# Designing an antibody against a Pseudomonas Amphi-Trp protein

The target is an Amphi-Trp domain-containing protein from Pseudomonas, possibly a single domain of it. The site spans a helical stretch rich in acids and neighbouring strands bearing arginines.

Target sequence: MFDDDAEDTRSRAEQGKKNEQFRDLYMGVKMEIADDADNGSVKSTVRIGKGDLEFIDALTERLEGEGRSVKWDEDNRRLHIDSSEASEE

The binder is an antibody Fv with a heavy chain (HC) and a light chain (LC), each numbered sequentially.

Starting design: VH: EVQLVESGGGLVQPGGSLRLSCAASGFTLSSYEMHWVRQAPGKGLEWVGALDTGGDTDYNSNLKSRFTISRDTSKNTVYLQMNSLRAEDTAVYYCARDRLKSVIGELLYWGQGTLVTVSS VL: DIQMTQSPSSLSASVGDRVTITCRASESVISPLSWYQQKPGKAPKLLIYNMNRLQSGVPSRFSGSGSGTDFTLTISSLQPEDFATYYCKQRFSDTITFGQGTKVEIK

Computed backbone of the complex, before any changes:
């Protein structure tokens, strides 16, 4: 697809940066889940940086889509993830 | 390999300013929370502040008004701008990286430190 | 404000001794406590994260325990390379606090 103008270029670049930021956040959460699993826990607690707060809803949807139970503790910026539940088909 | 190299330390007079650099290699800087930690001669570790992946900062409350953390992702470098320097700011300044991408973890990777001396 | 108090401030021990260092938080811990080792002229090194998990490459003679406000680092049999200063670290809200340090010296 061709670029329409400079404003369109800036918009596409900004969205690309946000997509990359979300992927990094998701990967970080998945790494902590894996570390907890390697240490015998199906429950994980991760603290979310202020700059990633805009992604909490999308992150929650993604993790719940993987069959996990997710709770957001807004006051402490902690995401509680329970991977003990079987996912829905 | 993950490496952090601090630079920009040196002798500065009280009231002066100095900018420290932390050149990172082996990882994408914007994917990790980055920290500055200092240590006065013969003293313990003191956290200076952090820059998260989204660009938000947090600081030691005693330093917040005088110190600013920033980054240049094109140079894969984190900065510590120090203003209104005092004798008690004399320390080795370390740059450190979080263990985990984006989420807040522990300070796994450290640089060698750079010495700042604030003296007449 | 939140404080981390380590004890003892220093200790002398012989190779082979069991060494115990404690860290007390002034309030209950929100994030897990970690332990760092620092040798003279060197940067700190992460030993223990999440209260009791050994960082990769850390010898098994190191262990961490504790909960709430009281935490312990134990070295089961002190080795020559373990003479160093040890720090606990905690994150409270948006800030990080280190303990004052415990210097472990040769007797």
């Amino acid at each position: 697809m061709f670029d329409d103008d400079a404003e369109d270029t800036r918009s596409r670049a900004e969205q690309g940066k946000k997509n990359e930021q979300f992927r990094d956040l998701y990967m970080g959460v998945k790494m902590e889940i894996a570390d907890d699993a390697d240490n015998g826990s199906v429950k994980s607690t991760v603290r979310i940086g202020k700059g990633d707060l805009e992604f909490i809803d999308a992150l929650t949807e993604r993790l719940e889509g993987e069959g996990r139970s997710v709770k957001w503790d807004e006051d402490n910026r902690r995401l509680h993830i329970d991977s003990s539940e079987a996912s829905e088909e | 390999e993950v490496q952090l190299v601090e630079s920009g330390g040196g002798l500065v007079q009280p009231g002066g300013s100095l900018r420290l650099s932390c050149a990172a290699s082996g990882f994408t800087l914007s994917s990790y929370e980055m920290h500055w930690v200092r240590q006065a001669p013969g003293k313990g570790l003191e956290w200076v502040g952090a820059l998260d992946t989204g660009g938000d900062t947090d600081y030691n409350s005693n330093l917040k008004s005088r110190f600013t953390i920033s980054r240049d992702t094109s140079k894969n470098t984190v900065y510590l701008q120090m203003n209104s320097l005092r004798a008690e700011d004399t320390a080795v300044y370390y740059c450190a990286r979080d263990r985990l991408k984006s989420v807040i973890g522990e300070l796994l990777y450290w640089g060698q430190g750079t010495l700042v001396t604030v003296s007449s | 404000d939140i404080q981390m108090t380590q004890s003892p401030s220093s200790l002398s021990a012989s190779v082979g001794d069991r060494v115990t260092i404690t860290c007390r938080a002034s309030e209950s811990v929100i994030s897990p406590l970690s332990w760092y080792q620092q040798k003279p002229g060197k940067a700190p090194k992460l030993l223990i994260y999440n209260m009791n998990r050994l960082q990769s490459g850390v010898p098994s003679r190191f262990s961490g325990s504790g909960s709430g406000t009281d935490f312990t680092l134990t070295i089961s049999s002190l080795q020559p390379e373990d003479f160093a200063t040890y720090y606990c670290k905690q994150r409270f809200s948006d800030t990080i606090t280190f303990g004052q340090g415990t210097k472990v010296e040769i007797k």

Residues marked HC or LC are the binder's; all others are the target's. Every structure and outcome here is computed, with no experiment behind it. Each round is compared with the best design so far.

## Round 1: HC K to P at position 101, LC P to V at position 32, LC R to H at position 53

Q: HC K101 in CDR-H3 forms a salt bridge with D24, and LC R53 in CDR-L2 with D35 and D36. LC P32 in CDR-L1 has no stable contact. What follows?

A: The trio is predicted to improve binding and is kept. HC P101 packs against G28 and M31, LC V32 meets R78, and LC H53 hydrogen-bonds to D36. Added packing may outweigh the lost salt bridges.

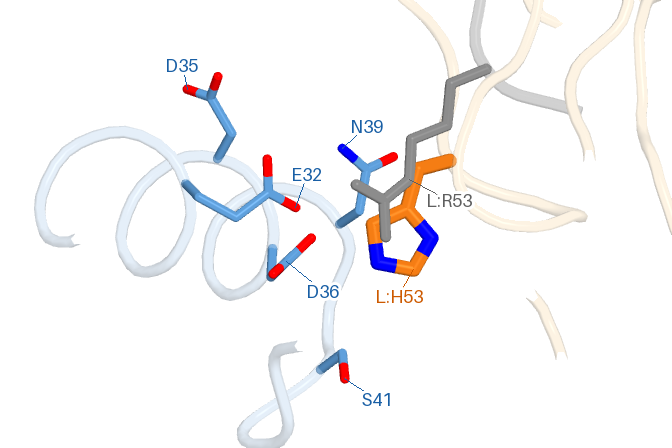
LC R to H at position 53 near D35, D36 and N39, with the old side chain gray, the new orange and target residues blue. These views use one predicted model apiece and draw its polar contacts as dashes; only those that persist from model to model count as bonds in the text.

## Round 2: HC V to N at position 103, LC V to Y at position 32

Q: HC V103 in CDR-H3 rests on G28, V29 and V46, and LC V32 on R78. How do polar replacements fare?

A: They are predicted to impair binding and are dropped. HC N103 shifts to G49 and D52, while LC Y32 adds T45. Leaving the hydrophobic patch is a plausible cost.

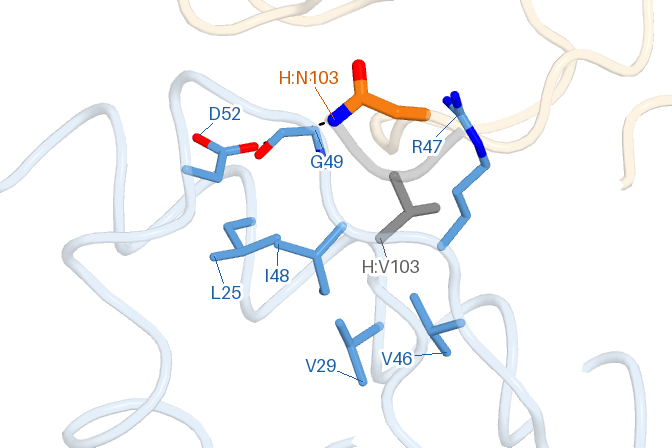
HC V to N at position 103, with V29, V46, G49 and D52.

## Round 3: LC V to A at position 32, LC D to V at position 94

Q: LC V32 leans on R78, and LC D94 in CDR-L3 pairs with R47 and R77. What is the effect?

A: This pair is predicted to impair binding greatly and is discarded. LC A32 hardly reaches R78, and LC V94 lies against R77 without salt bridges. Either loss could matter.

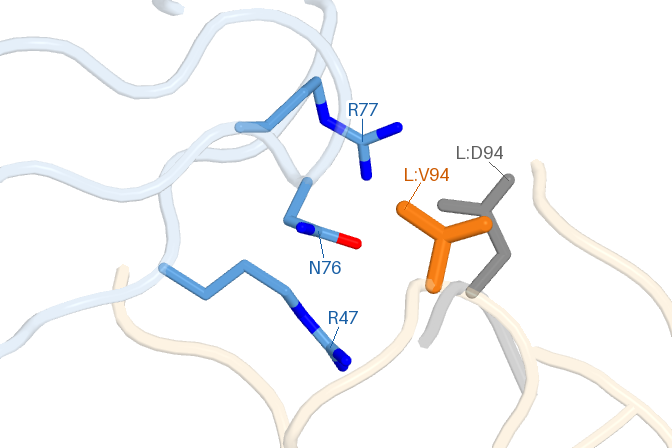
LC D to V at position 94, with R47, N76 and R77.

## Round 4: HC S to A at position 102, LC D to V at position 94

Q: HC S102 in CDR-H3 touches D24 and L25, hydrogen-bonding to the latter's backbone. LC D94 pairs with R47 and R77. What happens?

A: Binding is predicted to improve, and both changes stay. HC A102 retains the packing, and LC V94 contacts N76 and R77. Since valine is workable here, suspicion for round 3 falls on LC A32.

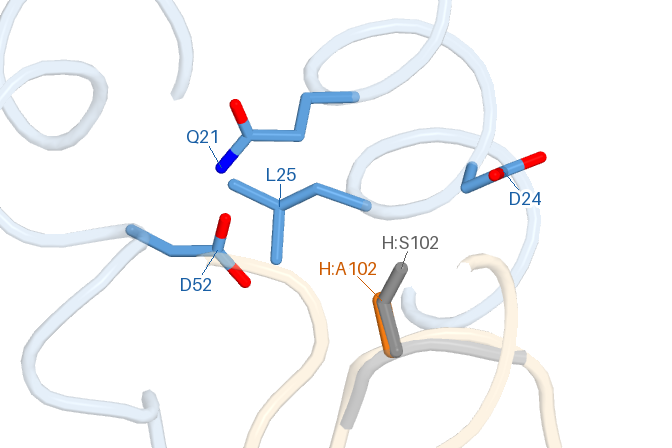
HC S to A at position 102, beside D24 and L25.

## Round 5: HC S to D at position 31, HC E to G at position 33, HC L to R at position 100

Q: In CDR-H1, HC S31 hydrogen-bonds to D24 and HC E33 pairs with R47. HC L100 in CDR-H3 covers M31 and E32. How does rearranging charge play out?

A: The set is predicted to impair binding severely and is dropped. HC R100 gains salt bridges with E32 and D35, but HC G33 loses contact and HC D31 faces the like-charged D24. Repulsion probably contributes.

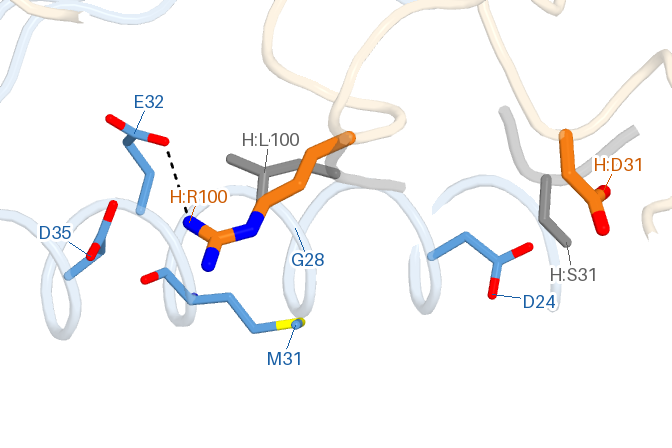
HC L to R at position 100 and S to D at position 31, with D24, M31, E32 and D35.

## Round 6: LC Y to R at position 49, LC N to H at position 50

Q: Framework residue LC Y49 packs against and hydrogen-bonds to D35. LC N50 in CDR-L2 hydrogen-bonds to E32. What do you expect?

A: The changes are predicted to impair binding, so neither stays. LC R49 forms a salt bridge with D35, and LC H50 still bonds to E32. These contacts leave the decline unexplained.

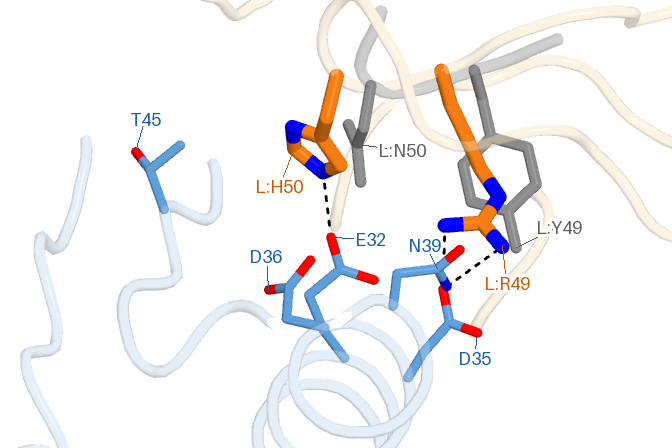
LC Y to R at position 49 and N to H at position 50, near E32 and D35.

## Round 7: HC D to G at position 56, LC R to D at position 91

Q: HC D56 in CDR-H2 lies against K50 and G51. LC R91 in CDR-L3 sits near R47 and bonds through its backbone to R78. Which way does this go?

A: Together they are predicted to improve binding and are carried forward. HC G56 only grazes the target, while the LC D91 backbone hydrogen-bonds to R47 and R78. Relief of repulsion between arginines is a likely contributor.

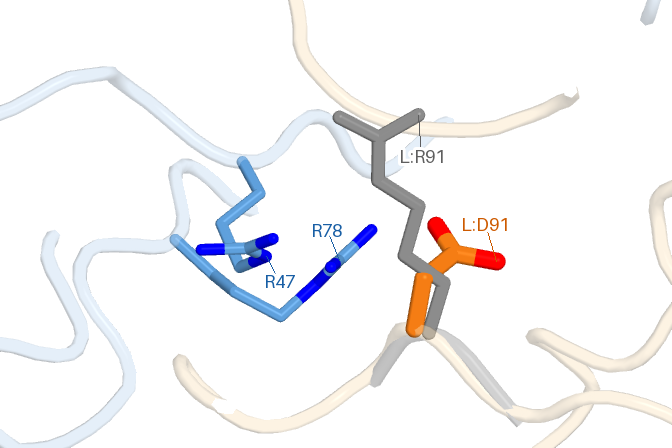
LC R to D at position 91, beside R47 and R78.

## Round 8: HC D to S at position 58, LC F to E at position 92

Q: HC D58 in CDR-H2 forms salt bridges with K50 and R77. LC F92 in CDR-L3 packs against N76 and R78. What results?

A: Both are set aside, as the pair is predicted to impair binding. HC S58 scarcely meets its neighbours, and LC E92 retains only a backbone bond to R78. Lost charge pairing, lost aromatic packing or both may be responsible.

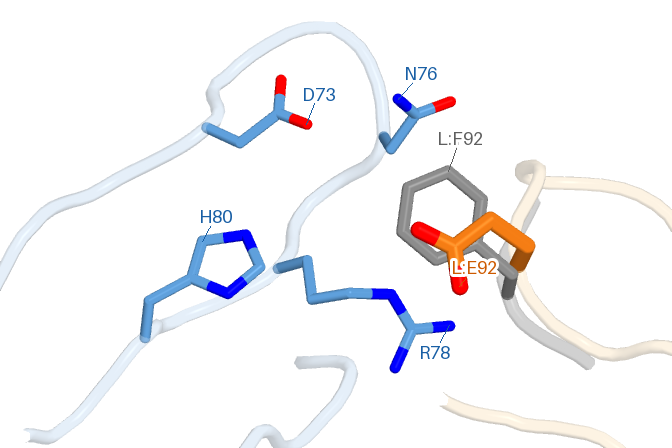
LC F to E at position 92, near N76 and R78.

## Round 9: HC I to L at position 104, LC S to T at position 93

Q: HC I104 in CDR-H3 packs against R47, and both it and LC S93 in CDR-L3 bond to R47 through their backbones. Does shape matter?

A: Predicted binding is essentially unchanged, and neither is adopted. HC L104 keeps the packing without the backbone bond, while LC T93 keeps its bond. Similar side chains seem to serve equally.

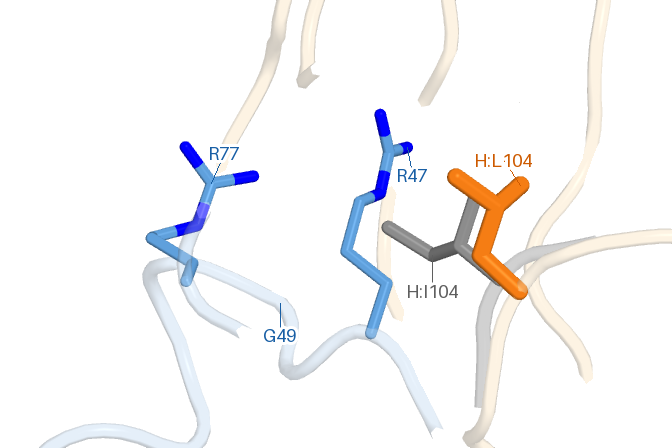
HC I to L at position 104, beside R47.

## Round 10: LC D to S at position 91, LC S to T at position 93

Q: The LC D91 backbone bonds to R47 and R78, and that of LC S93 to R47. What does removing the acid do?

A: It makes little predicted difference, so the best design so far stands. Those backbone bonds persist, suggesting that LC position 91 needs no negative charge.

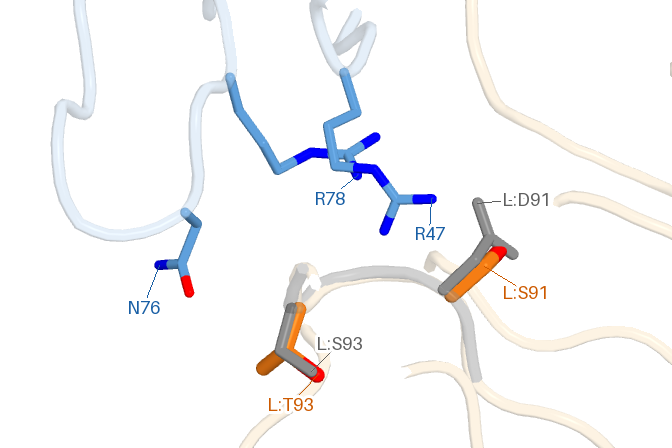
LC D to S at position 91 and S to T at position 93, with R47 and R78.

## Round 11: HC S to T at position 30, HC I to L at position 104, HC E to Q at position 106

Q: HC S30 in CDR-H1 grazes D24, HC I104 holds R47, and HC E106 in CDR-H3 has no lasting partner. What is the outcome?

A: Binding is predicted to stay level, and none is kept. HC L104 packs against R47, while HC T30 and HC Q106 only brush D24 and E32, probably too lightly to matter.

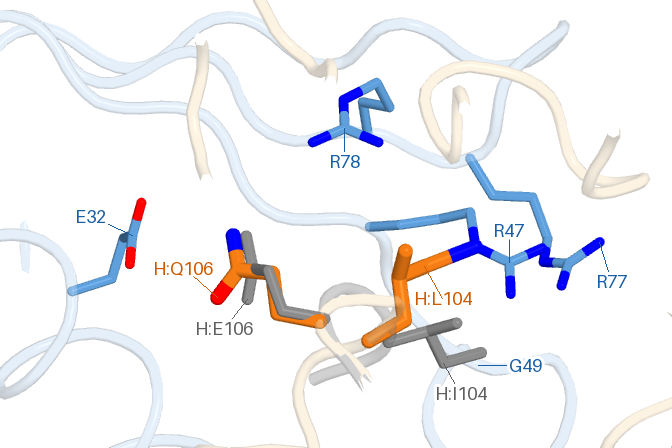
HC I to L at position 104 and E to Q at position 106, with E32 and R47.

## Round 12: HC I to L at position 104, LC D to S at position 91

Q: HC I104 and LC D91 both make backbone bonds to R47, and LC D91 also to R78. What if they change together?

A: The prediction hardly moves, and both are passed over. HC L104 keeps its bond and packing, while LC S91 bonds only to R78. The grip on R47 appears to have some slack.

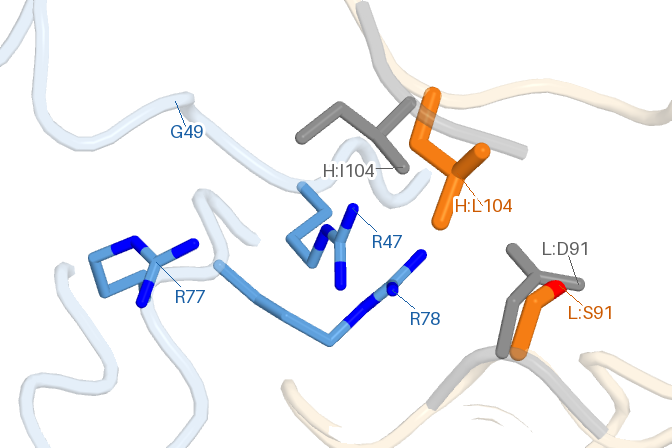
HC I to L at position 104 and LC D to S at position 91, with R47 and R78.

## Round 13: HC G to A at position 56, HC R to G at position 99, LC F to Y at position 92

Q: HC G56 skims K50 and G51, HC R99 in CDR-H3 pairs with E32 and D35, and LC F92 rests on N76 and R78. Where does the balance fall?

A: The combination is predicted to impair binding sharply and is discarded. HC A56 packs against K50 and LC Y92 adds hydrogen bonds to D73 and H80, but HC G99 loses contact. The missing salt bridges, and perhaps a looser loop, are the likeliest causes.

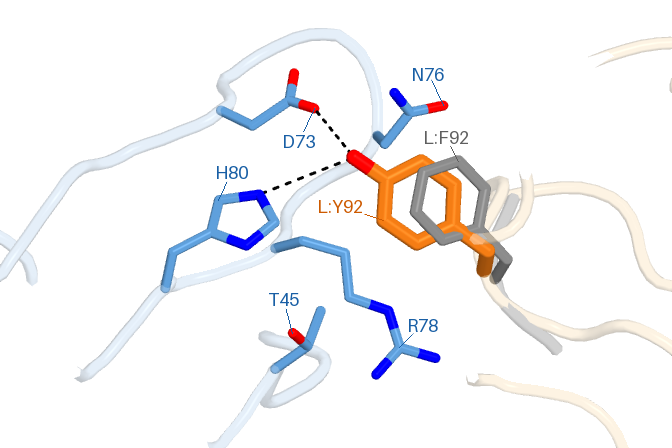
LC F to Y at position 92, with D73, N76, R78 and H80.

## Round 14: HC S to T at position 30, LC I to L at position 30

Q: HC S30 brushes D24, and LC I30 in CDR-L1 brushes T45 and H80. How does the design respond?

A: Predicted binding holds steady, and neither is retained. HC T30 grazes D24 and LC L30 grazes H80, so both positions look peripheral.

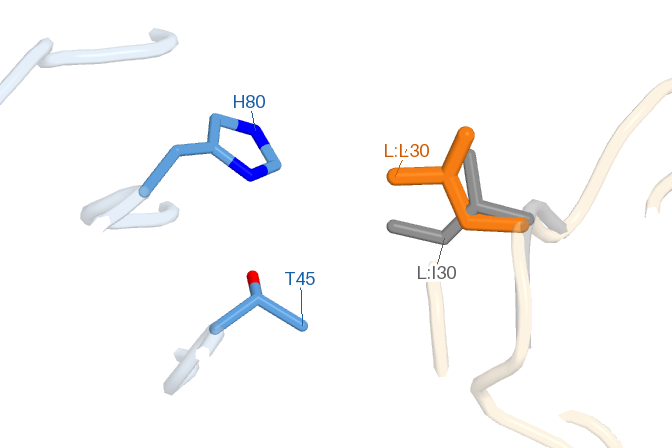
LC I to L at position 30, near T45 and H80.

## Round 15: HC L to H at position 100, LC V to A at position 32, LC H to R at position 53

Q: HC L100 covers M31 and E32, LC V32 meets R78, and LC H53 bonds to D36 and touches N39. What comes of this?

A: These changes are predicted to impair binding and are dropped. HC H100 adds a hydrogen bond to E32 and LC R53 regains salt bridges with D35 and D36, but LC A32 nearly loses R78. As in round 3, alanine is a suspect, though never tested alone.

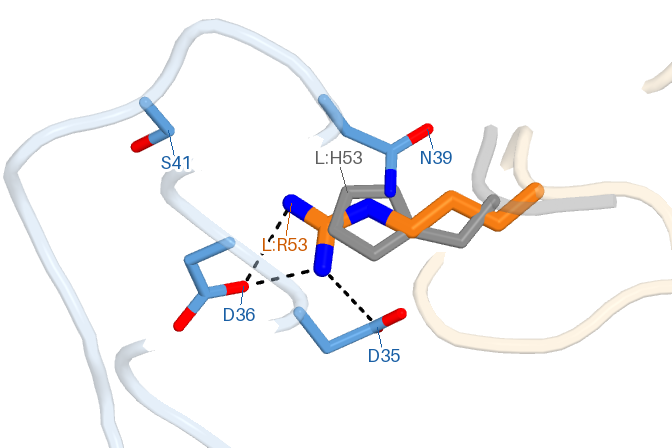
LC H to R at position 53, with D35, D36 and N39.

## Round 16: LC Y to R at position 49, LC N to Q at position 50

Q: LC Y49 holds D35, and LC N50 bonds to E32. What does this pairing do?

A: It is predicted to leave binding about the same and is not adopted. LC R49 only grazes D35 and N39, and LC Q50 only E32 and T45. The contacts do not explain why this fares better than round 6, which had a different starting point.

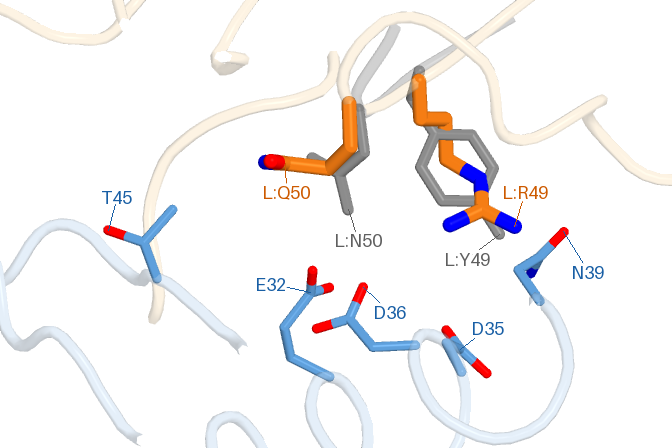
LC Y to R at position 49 and N to Q at position 50, with E32, D35, N39 and T45.

## The final design and what the target wants

The best design combines rounds 1, 4 and 7. It is predicted to improve binding greatly over the start, with a confidently modelled interface.

Final design: VH: EVQLVESGGGLVQPGGSLRLSCAASGFTLSSYEMHWVRQAPGKGLEWVGALDTGGGTDYNSNLKSRFTISRDTSKNTVYLQMNSLRAEDTAVYYCARDRLPAVIGELLYWGQGTLVTVSS VL: DIQMTQSPSSLSASVGDRVTITCRASESVISVLSWYQQKPGKAPKLLIYNMNHLQSGVPSRFSGSGSGTDFTLTISSLQPEDFATYYCKQDFSVTITFGQGTKVEIK

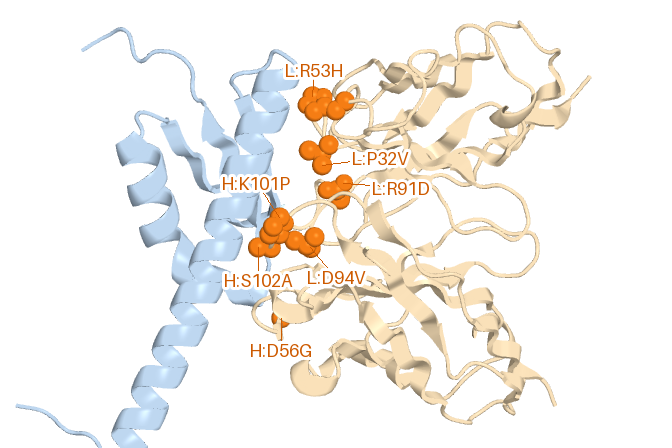
The final complex, with the target pale blue, the binder pale orange and side chains that differ from the start as orange spheres.

Because changes came in groups, lessons about single positions are inferences. Along the target's helix, the predictions favor a nonpolar CDR-H3: HC L100, P101, A102 and V103 together cover L25, G28, M31 and the nearby strand residue V46. They favor opposite charges at HC R99, facing E32 and D35, and HC D58, facing K50 and R77, with neutral HC S31 beside D24.

Around the target's arginines, they favor packing from LC V32, F92 and V94, isoleucine or leucine at HC 104, and backbone bonds from CDR-L3, with aspartate or serine at LC 91.

They argue against like charges near D24 or R47, a polar residue at HC 103, and shrinking LC V32, HC D58 or HC R99. Extra salt bridges to the acidic helix are no guarantee of better predicted binding.